The target is an antibiotic biosynthesis monooxygenase from Pseudomonadota, and the binder is a minibinder of 82 residues. No laboratory measurement stands behind what follows: the structures are computed models, and each effect was called from how favorably a structure prediction model rated the interface.

Target sequence: MPISIVSKLTCKDGKQAEMVLALKAMRTAVQENEPGTIFFLIHKCRKDPVAYYIVEQYADEEAGDAHGKSDAFKKSVDSLHEVVDKPPEHFSMDLIV

Starting binder sequence: LSDPEEAEIVREKISPDELVDLVDEAVDNNYDVTVTAELFSGEKITLDIEAGRMNAGARWDLRYFALSDEVKRIRIRFKKAQ

Folding the sequences together gives this model.
């Protein structure tokens, strides 16, 4: 059963370029190292200039768990700490269709 | 023999790896875990993790708490799940 995750990241004002760069690096690492990832897509919110959304889908719970335990995840999350304004909001969802 | 029904750990400094590993182990050993980040502002942020249900979002939040200069204290409360 595929699992989808939406994560809302709030960027520190003036750090948007750094945010985008770090999120692109995380996407590249996921694409290169995590074959259980169906998609990993980064979005800029249209209404809120500091809000970014990561929309992710994993083949199953094992694939999602492997992502959260990966060295790339740890490194990217720790580097993103300097540009996020508060803890991210996360929403985990089962695929219906 | 068996682990306590409840326990609490308080840290003013903890690495992100150590915090995640500590919570991960407790969740894997059938504990519900509540992590509270107490900010220097006086604000508190609480994360509840059900036994057996650690996920990437929780791992992100734990790492954020460990690295944040705004966090004065991290309080980790364990309660054996049934």
């Amino acid at each position: 059963m595929p699992i989808s995750i939406v994560s809302k990241l709030t960027c520190k004002d003036g750090k948007q370029a750094e945010m985008v760069l770090a999120l692109k690096a995380m996407r590249t690492a996921v694409q290169e190292n995590e074959p259980g990832t169906i998609f990993f897509l980064i979005h800029k919110c249209r209404k809120d200039p500091v809000a970014y959304y990561i929309v992710e889908q994993y083949a199953d719970e094992e694939a999602g768990d492997a992502h959260g335990k990966s060295d790339a995840f740890k490194k990217s999350v720790d580097s993103l700490h300097e540009v996020v304004d508060k803890p991210p909001e996360h929403f985990s969802m089962d695929l219906i269709v | 023999l068996s682990d306590p029904e409840e326990a609490e750990i308080v840290r003013e400094k903890i690495s992100p790896d150590e915090l995640v590993d500590l919570v991960d182990e407790a969740v894997d050993n059938n504990y519900d875990v509540t992590v509270t980040a107490e900010l220097f502002s006086g604000e508190k942020i609480t994360l509840d993790i059900e036994a057996g249900r650690m996920n990437a979002g929780a791992r992100w939040d734990l790492r954020y708490f460990a690295l944040s200069d705004e966090v004065k204290r991290i309080r980790i409360r364990f309660k054996k799940a049934q």

The starting design met the target almost entirely through its second helix. Near the start of that helix, binder Ala56 rested on the target's Phe73. Binder Arg59 formed a salt bridge with the target's Asp65 and lay along Gly68, Lys69 and Phe73, although its positive charge was also close to that of Lys69. Binder Trp60 was the broadest contact, covering the target's Leu9, Met26, Ile54, Phe73, Val77, Leu80, Pro88 and His90. Beside it, binder Asp61 hydrogen-bonded to the target's His90. Further along, binder Arg63 packed against Lys74 and Val77 and paired with Asp78 of the target, binder Tyr64 covered the loop residues Val84, Lys86 and Pro87, and binder Leu67 sat against Asp78 and His81, with a hydrogen bond from its own backbone to His81. This design was the first current lead.

Trial 1 combined Asp17Gln and Tyr64Glu, and their consequence for complex formation with the target was a large predicted loss. Asp17, on the binder's first helix, had only grazed the target's Lys74, whereas Tyr64 on the second helix covered Val84, Lys86 and Pro87. The model could not place the double variant reliably, so there were no new contacts to read. A likely reason is that a charged glutamate cannot replace tyrosine's aromatic surface on this loop. The starting design remained the current lead.

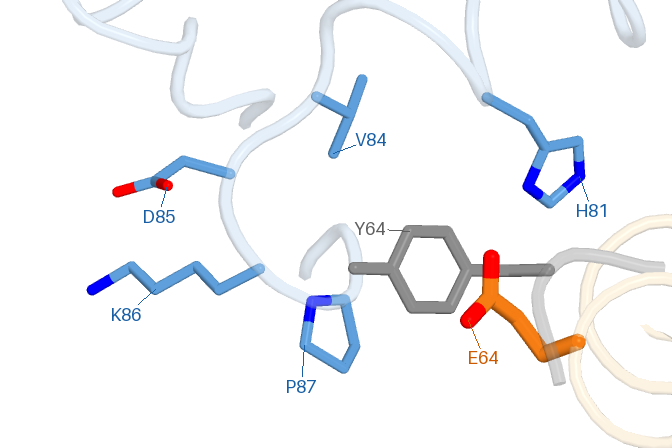
Close-up of Tyr64Glu, with the old side chain gray, the new one orange, and the target's His81, Val84, Asp85, Lys86 and Pro87 blue. Here and below, any dashes link polar atoms that lie close in one sampled model; the text follows the consensus of the predictions, so the two can differ.

Trial 2 paired Asp61Gln with Tyr64Asp, and this binder was predicted to bind the target more loosely than the current lead. Before the change, binder Asp61 hydrogen-bonded to the target's His90 and binder Tyr64 packed on the Val84 to Pro87 loop. Again the prediction gave no dependable placement. Aspartate, small and charged, probably left the loop without its aromatic cover, but the share owed to Asp61Gln cannot be separated. The lead did not change.

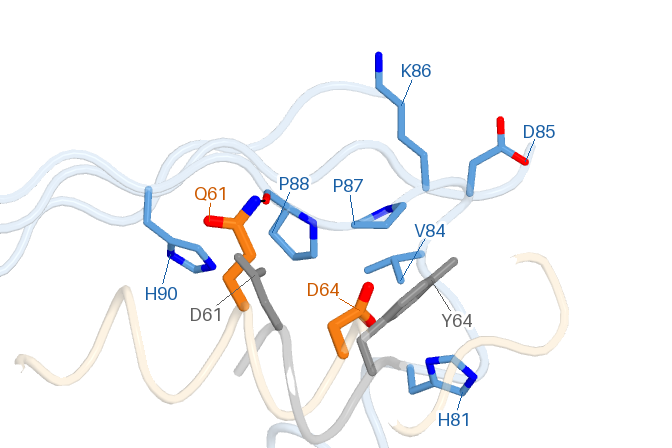
Close-up of Tyr64Asp and Asp61Gln beside the target's Val84, Lys86, Pro87, Pro88 and His90.

Trial 3 brought Ile45Trp and Arg63Gly together. With the current lead as the baseline, the pair raised predicted affinity for the target. On the binder's third strand, Ile45 had only brushed the target's Pro87, while Trp45 packed firmly on it. On the second helix, Gly63 gave up Arg63's salt bridge with the target's Asp78 and its packing on Lys74, keeping a faint touch on Val77. Binder Trp60 let go of Leu9, Ile54 and His90 but gained a hydrogen bond to the target's Ser76, and Tyr64 gained side-chain hydrogen bonds to the backbone of Val84 and Lys86. The larger aromatic surface on Pro87 may have helped, though the two mutations were not tested apart. Both were carried forward in the new current lead.

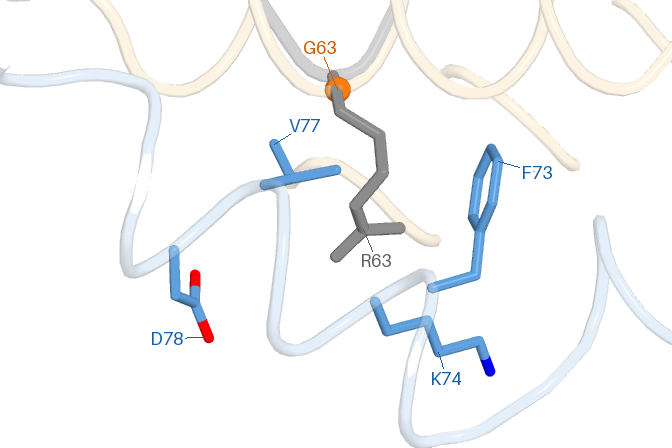
Close-up of Arg63Gly with the target's Phe73, Lys74, Val77 and Asp78.

Trial 4 introduced Arg59Ala and Gly63Met, with a large predicted loss of complex formation. In this lead, binder Arg59 packed on the target's Gly68 and Phe73, with its charge near that of Lys69; Ala59 kept only Phe73. Met63 did add contact, reaching Phe73 and Val77. That was evidently not enough in the model, perhaps because alanine is too short to replace arginine's reach. The current lead stayed in place.

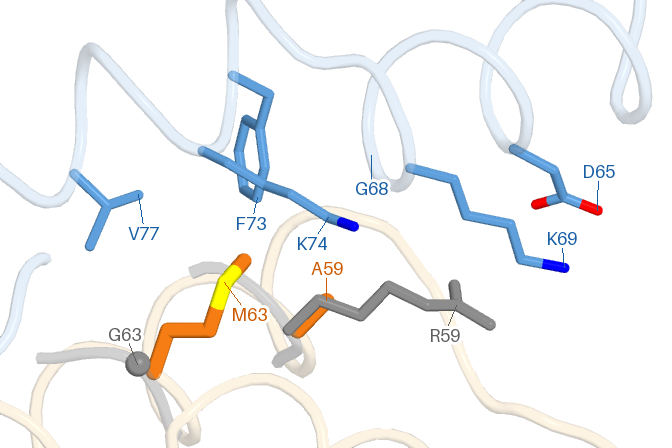
Close-up of Arg59Ala and Gly63Met near the target's Asp65, Gly68, Lys69, Phe73 and Val77.

Trial 5 joined Ala56Lys to Leu67Pro, and the resulting binder was predicted to bind the target far more loosely. Ala56 had rested on the target's Phe73, and Leu67, near the far end of the same binder helix, had packed on Val77, Asp78 and His81. No trustworthy placement came back for the variant. Proline commonly disrupts helices, and lysine puts a charge where a small side chain had faced an aromatic ring; either could be responsible. The lead was kept.

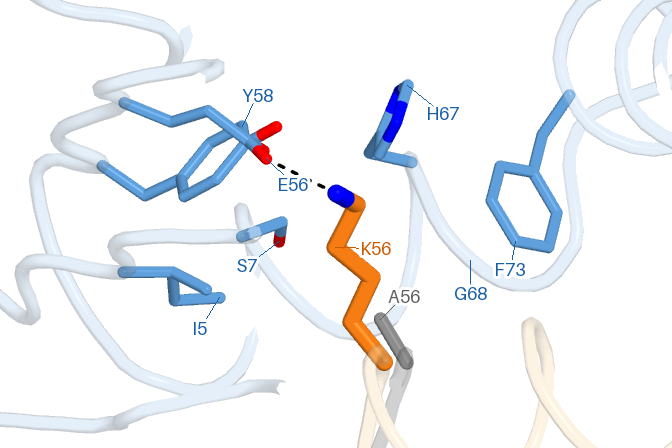
Close-up of Ala56Lys with nearby target residues including Glu56, His67, Gly68 and Phe73.

Trial 6 made two substitutions on the second helix, Ala56Ser and Trp60Phe. Measured against the current lead, they raised predicted affinity for the target. Ser56 still packed on the target's Phe73. Phe60 kept the contacts with Phe73, Val77, Leu80 and Pro88 but lost the tryptophan's hydrogen bond to Ser76, and Tyr64 added one to the backbone of Asp85. Phenylalanine may simply fit this hydrophobic patch with less bulk, but the benefit belongs to the pair. Ser56 and Phe60 entered the current lead.

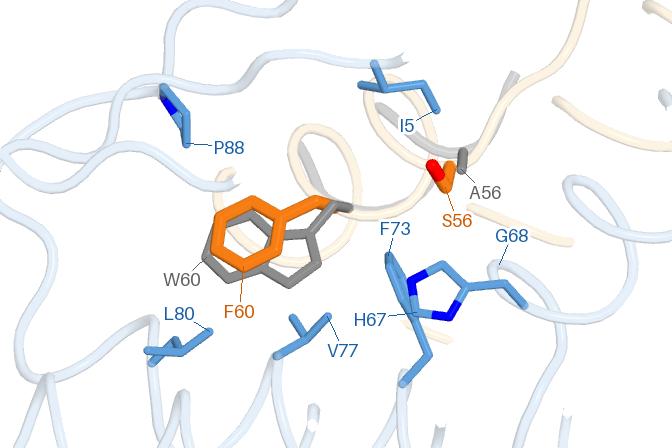
Close-up of Trp60Phe and Ala56Ser against the target's Phe73, Val77, Leu80 and Pro88.

Trial 7 combined Asp17Ser with Asp61Ala, and the consequence for complex formation was a predicted loss. Ser17 no longer reached the target's Lys74, a faint contact to begin with. Ala61 lost the hydrogen bond to the target's His90 and only skimmed Pro88. The backbone hydrogen bond from binder Gly57 to His90 vanished too. Alanine's lack of a polar group to engage His90 is a plausible cause. The current lead was unchanged.

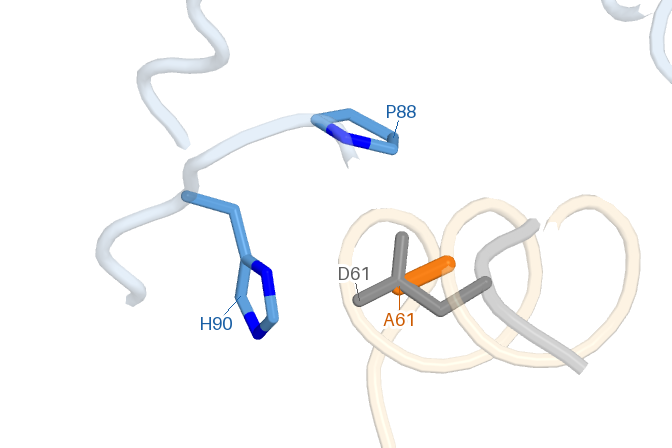
Close-up of Asp61Ala beside the target's Pro88 and His90.

Trial 8 tested Arg59Phe together with Leu67Ile, and this binder was predicted to bind the target far more loosely. Phe59 still packed on the target's Gly68, Lys69 and Phe73, but the salt bridge that Arg59 made with Asp65 was gone. Ile67 kept His81 and lost Val77 and Asp78. Because the packing at position 59 survived, the missing positive charge is a reasonable suspect, with Leu67Ile a possible contributor. The lead was retained.

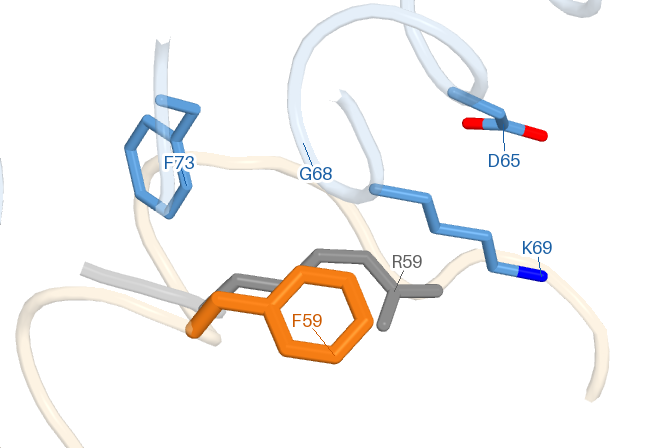
Close-up of Arg59Phe with the target's Asp65, Gly68, Lys69 and Phe73.

Trial 9 placed Ser56Asn alongside Phe65Leu. Relative to the current lead, the pair lowered predicted affinity for the target. Asn56 gained contacts, packing on the target's Gly68 and Phe73 and hydrogen-bonding to the backbone of Gly64. Leu65, however, barely met Pro87, where Phe65 had packed well, and Tyr64 lost its hydrogen bonds to the backbone of Val84, Asp85 and Lys86. The loss of an aromatic ring against Pro87 may have outweighed the gains at position 56. The lead held.

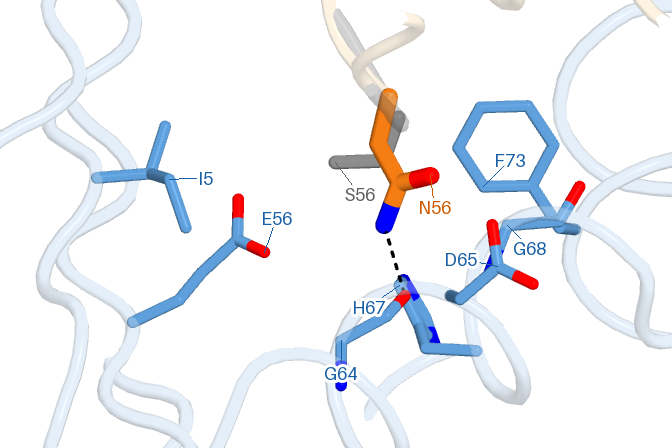
Close-up of Ser56Asn near the target's Gly64, Asp65, Gly68 and Phe73.

Trial 10 carried Asp17Gln and Arg53Tyr, and the consequence for predicted complex formation was no real difference. Gln17 formed a hydrogen bond with the target's Lys74, which Asp17 had only grazed. Position 53, in a binder loop, had no steady contact before or after. One added polar contact at the rim apparently counted for little. Since Asp17Gln was tolerated here, Tyr64Glu looks the likelier source of the loss in trial 1, though the surrounding design had changed. The current lead was not replaced.

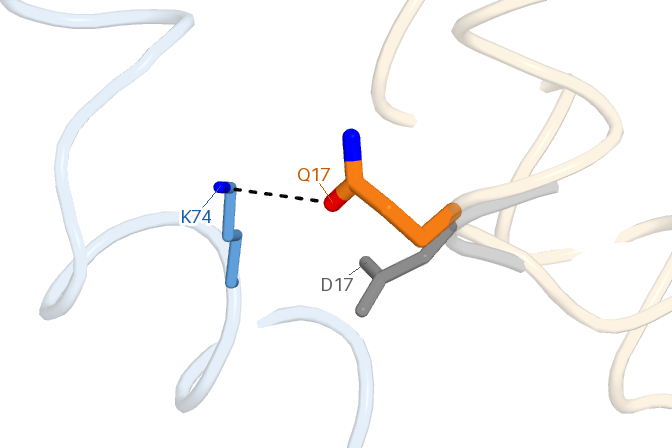
Close-up of Asp17Gln beside the target's Lys74.

Trial 11 united Arg53Leu and Tyr64Phe, a binder predicted to bind the target about as well as the current lead. Leu53 remained clear of the target. Phe64 preserved all the packing on the target's His81, Val84, Lys86 and Pro87 while losing every hydrogen bond that Tyr64's side chain had made to the backbone of Val84, Asp85 and Lys86. This suggests that the aromatic surface matters more here than the hydroxyl. The lead remained as it was.

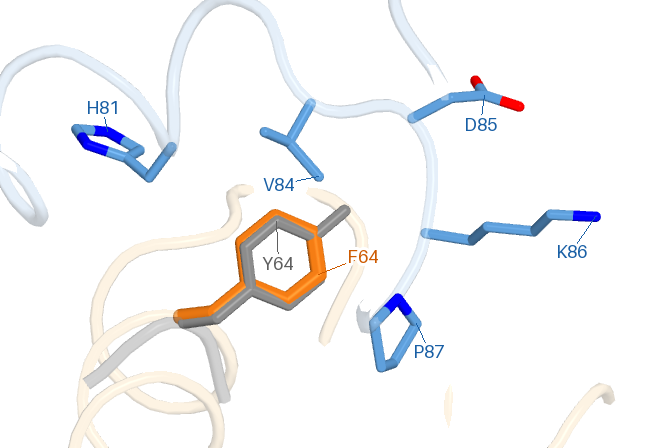
Close-up of Tyr64Phe with the target's His81, Val84, Asp85, Lys86 and Pro87.

Trial 12 changed Arg59Tyr and Phe65Asn, and against the current lead it lowered predicted affinity for the target by a wide margin. Arg59 had paired with the target's Asp65 and packed on Gly68, Lys69 and Phe73; Phe65 had covered Pro87. The variant could not be positioned with confidence. Tyrosine lacks arginine's positive charge and asparagine lacks phenylalanine's hydrophobic ring, so either substitution could have done the damage. The lead stood.

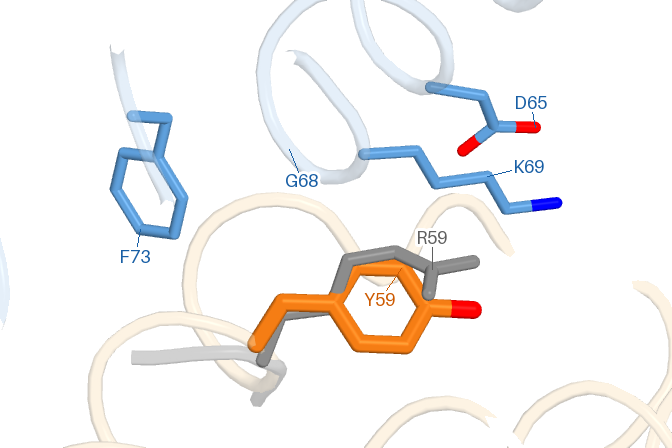
Close-up of Arg59Tyr near the target's Asp65, Gly68, Lys69 and Phe73.

Trial 13 linked Arg59Glu with Phe60Trp, and the consequence for complex formation was a predicted loss. Trp60 recovered the hydrogen bond to the target's Ser76 and kept Phe73, Val77, Leu80 and Pro88. Glu59 fell back to a slight touch on Gly68, losing Asp65, Lys69 and Phe73. A negative side chain cannot form a salt bridge with Asp65, which may explain the retreat. The current lead was preserved.

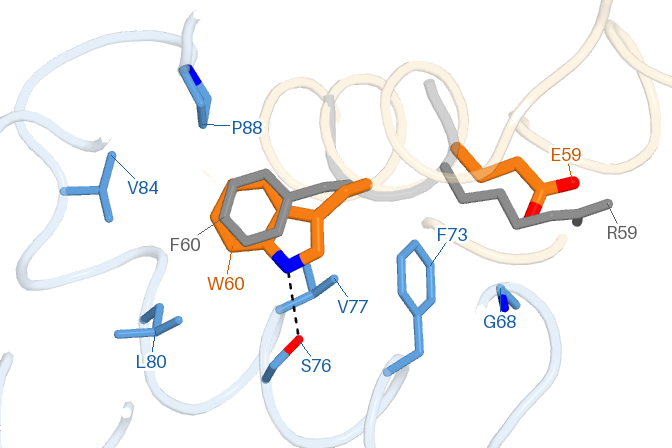
Close-up of Phe60Trp and Arg59Glu with the target's Gly68, Phe73, Ser76, Val77, Leu80 and Pro88.

Trial 14 replaced two neighboring aromatics, Phe60Leu and Phe65Met, and the binder was predicted to bind the target far more loosely. Leu60 kept the target's Phe73 and Pro88 but lost Val77 and Leu80, while Met65 lost Pro87 altogether. New contacts formed elsewhere, including a salt bridge between binder Asp28 and the target's Lys69, without compensating. Losing two aromatic rings from a largely hydrophobic surface is a likely reason, with the blame shared. The current lead was unaffected.

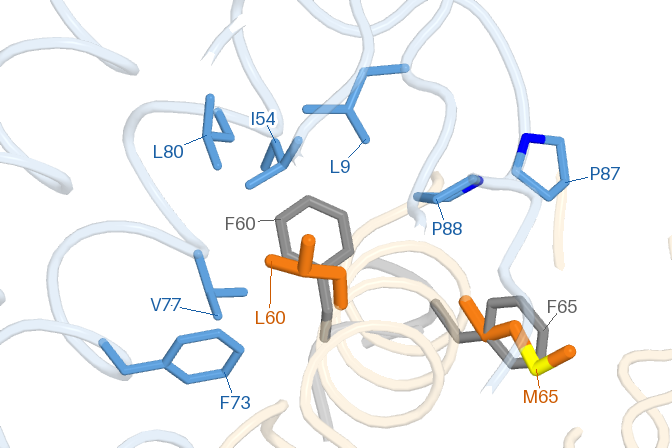
Close-up of Phe60Leu and Phe65Met beside the target's Phe73, Val77, Leu80, Pro87 and Pro88.

Trial 15 put Gly57Asn and Asp61Thr together. With the current lead as the baseline, they lowered predicted affinity for the target. Gly57 had used its backbone to hydrogen-bond to the target's His90; Asn57 packed on His90 and hydrogen-bonded to Ser92. Thr61 only grazed Pro87, Pro88 and His90, without Asp61's hydrogen bond to His90. The shorter threonine may not engage His90 well, though Gly57Asn could have contributed. The lead stayed.

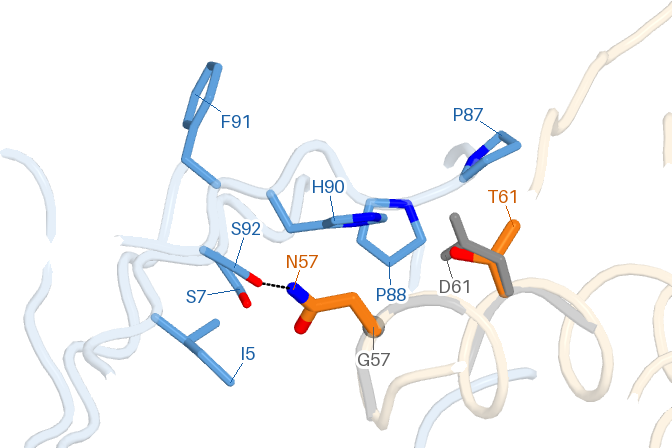
Close-up of Gly57Asn and Asp61Thr with the target's Pro87, Pro88, His90 and Ser92.

Trial 16 coupled Leu67Arg with Glu70Tyr, giving a predicted loss of complex formation. Arg67 won a salt bridge with the target's Asp78 and a hydrogen bond to His81, but no longer packed on Val77. Tyr70, in a binder loop, lost the slight contact Glu70 had with Asp85. Phe60 also shifted, gaining His81 and losing Phe73. The new polar contacts may not have repaid the lost hydrophobic ones. The current lead was kept.

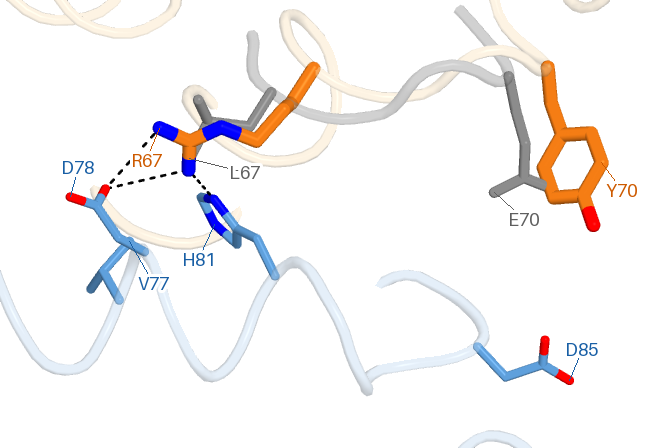
Close-up of Leu67Arg and Glu70Tyr near the target's Val77, Asp78, His81 and Asp85.

Trial 17 returned to Gly57Asn, now with Asp61Asn, and the binder was predicted to bind the target about as tightly as the current lead. Asn57 hydrogen-bonded to the target's His90 and Ser92. Asn61 kept the hydrogen bond to His90 and added one to the backbone of Pro88, while Arg59 lost its salt bridge with Asp65. Set beside trial 15, which shared Gly57Asn, this result favors asparagine over threonine at position 61, plausibly because asparagine kept the His90 contact. The lead was not displaced.

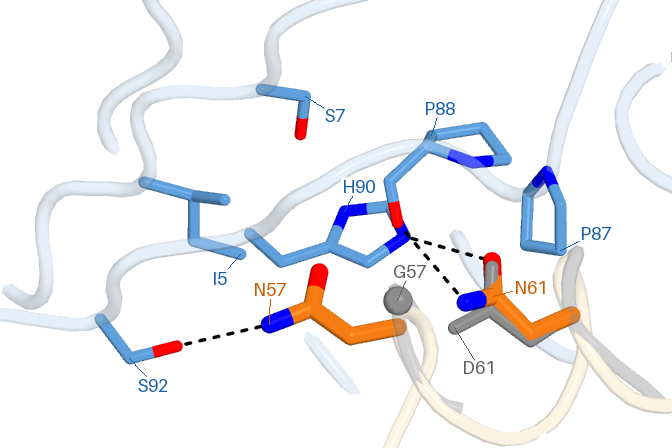
Close-up of Gly57Asn and Asp61Asn with the target's Pro87, Pro88, His90 and Ser92.

Trial 18 matched Glu50Pro with Asp61Asn, and relative to the current lead it raised predicted affinity for the target. Asn61 again hydrogen-bonded to the target's His90 and to the backbone of Pro88, while Tyr64 lost its hydrogen bond to the backbone of Asp85. Position 50, in a binder loop, had no steady contact with either residue. The extra hydrogen bond at Pro88 may have helped, but the contacts cannot show what Pro50 contributed. Both mutations joined the current lead.

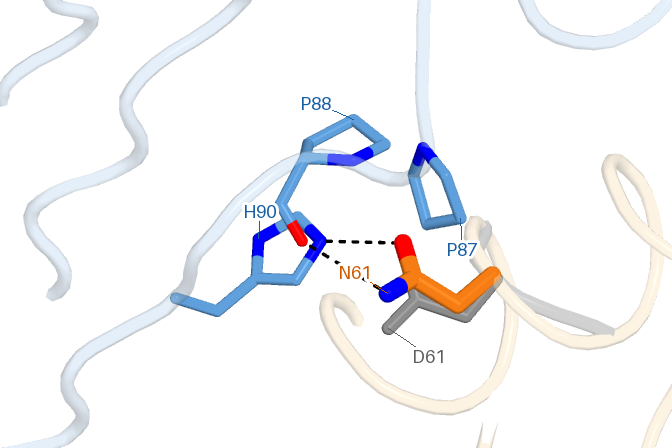
Close-up of Asp61Asn beside the target's Pro87, Pro88 and His90.

Trial 19 altered Leu19His on the first helix and Met54Leu in a loop, and the binder was predicted to bind the target far more loosely. Neither original residue had steady contact with the target, and the variant had no reliable placement. The contacts therefore do not explain the loss, nor which mutation caused it. The current lead was left as it stood.

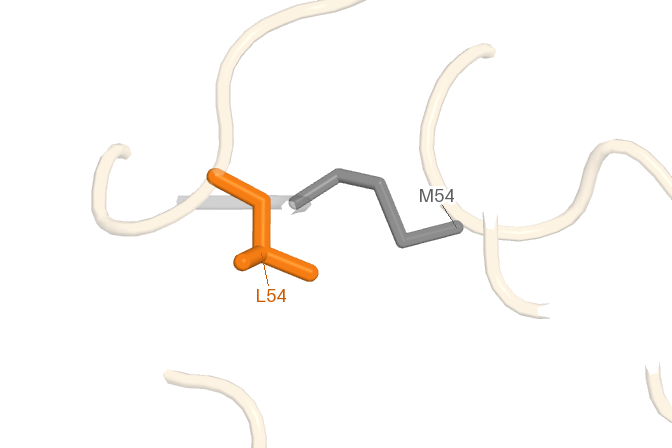
Close-up of Met54Leu, the variant laid onto the earlier design's pose, with no target residue close enough to be drawn.

The overall best was the lead from trial 18, which carried Ile45Trp, Glu50Pro, Ala56Ser, Trp60Phe, Asp61Asn and Arg63Gly. It was predicted to bind far better than the starting design, with a confidently modelled interface.

Final binder sequence: LSDPEEAEIVREKISPDELVDLVDEAVDNNYDVTVTAELFSGEKWTLDIPAGRMNSGARFNLGYFALSDEVKRIRIRFKKAQ

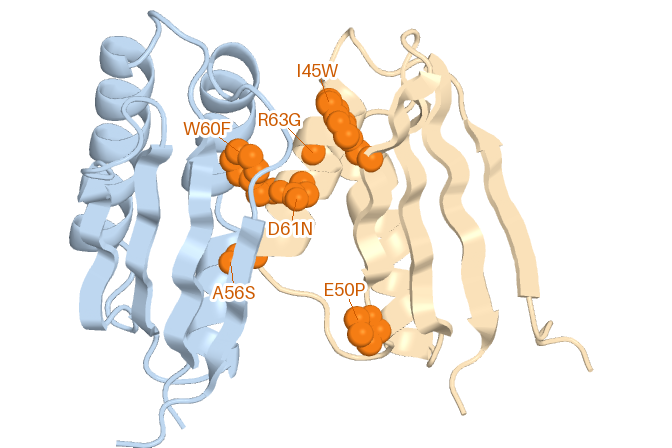
The whole final complex, with the target pale blue, the binder pale orange, and the side chains that differ from the start shown as orange spheres.

For this target, the predictions favor a binder helix that lays aromatic side chains over a hydrophobic surface and places a few polar groups around it. Position 60 is central: phenylalanine covered the target's Phe73, Val77, Leu80 and Pro88, and both the return to tryptophan and the change to leucine came with losses, though always beside another mutation. Position 64 wants an aromatic ring over Val84, Lys86 and Pro87. Phenylalanine served about as well as tyrosine there, while the acidic replacements accompanied losses. Position 65 appears to want phenylalanine against Pro87, since leucine, methionine and asparagine all appeared in weaker pairs. Tryptophan at position 45 adds cover on the same proline and came in with a gain.

Arginine is the favored choice at position 59, near Asp65, Gly68, Lys69 and Phe73. Alanine, phenylalanine, tyrosine and glutamate there all accompanied losses, yet trial 17 held its level without the salt bridge to Asp65, so that one contact should not be treated as indispensable. At position 61, asparagine is the best supported, reaching His90 and the backbone of Pro88; glutamine, alanine and threonine fared worse in their pairs. Leucine at position 67 suits Val77 and His81 better than proline, isoleucine or arginine did, again with partners involved. Position 56 favors something small, such as serine, against Phe73, and glycine at position 63 was compatible with a gain despite giving up a salt bridge.

The predictions advise against acidic residues at 59 or 64, against proline within the contacting helix, and against trading hydrophobic cover for new polar contacts at the rim. They also advise caution away from the interface, where mutations that touch nothing on the target can still coincide with a large predicted loss. Because every trial changed two residues at once, testing the favored mutations singly would be the most informative next step.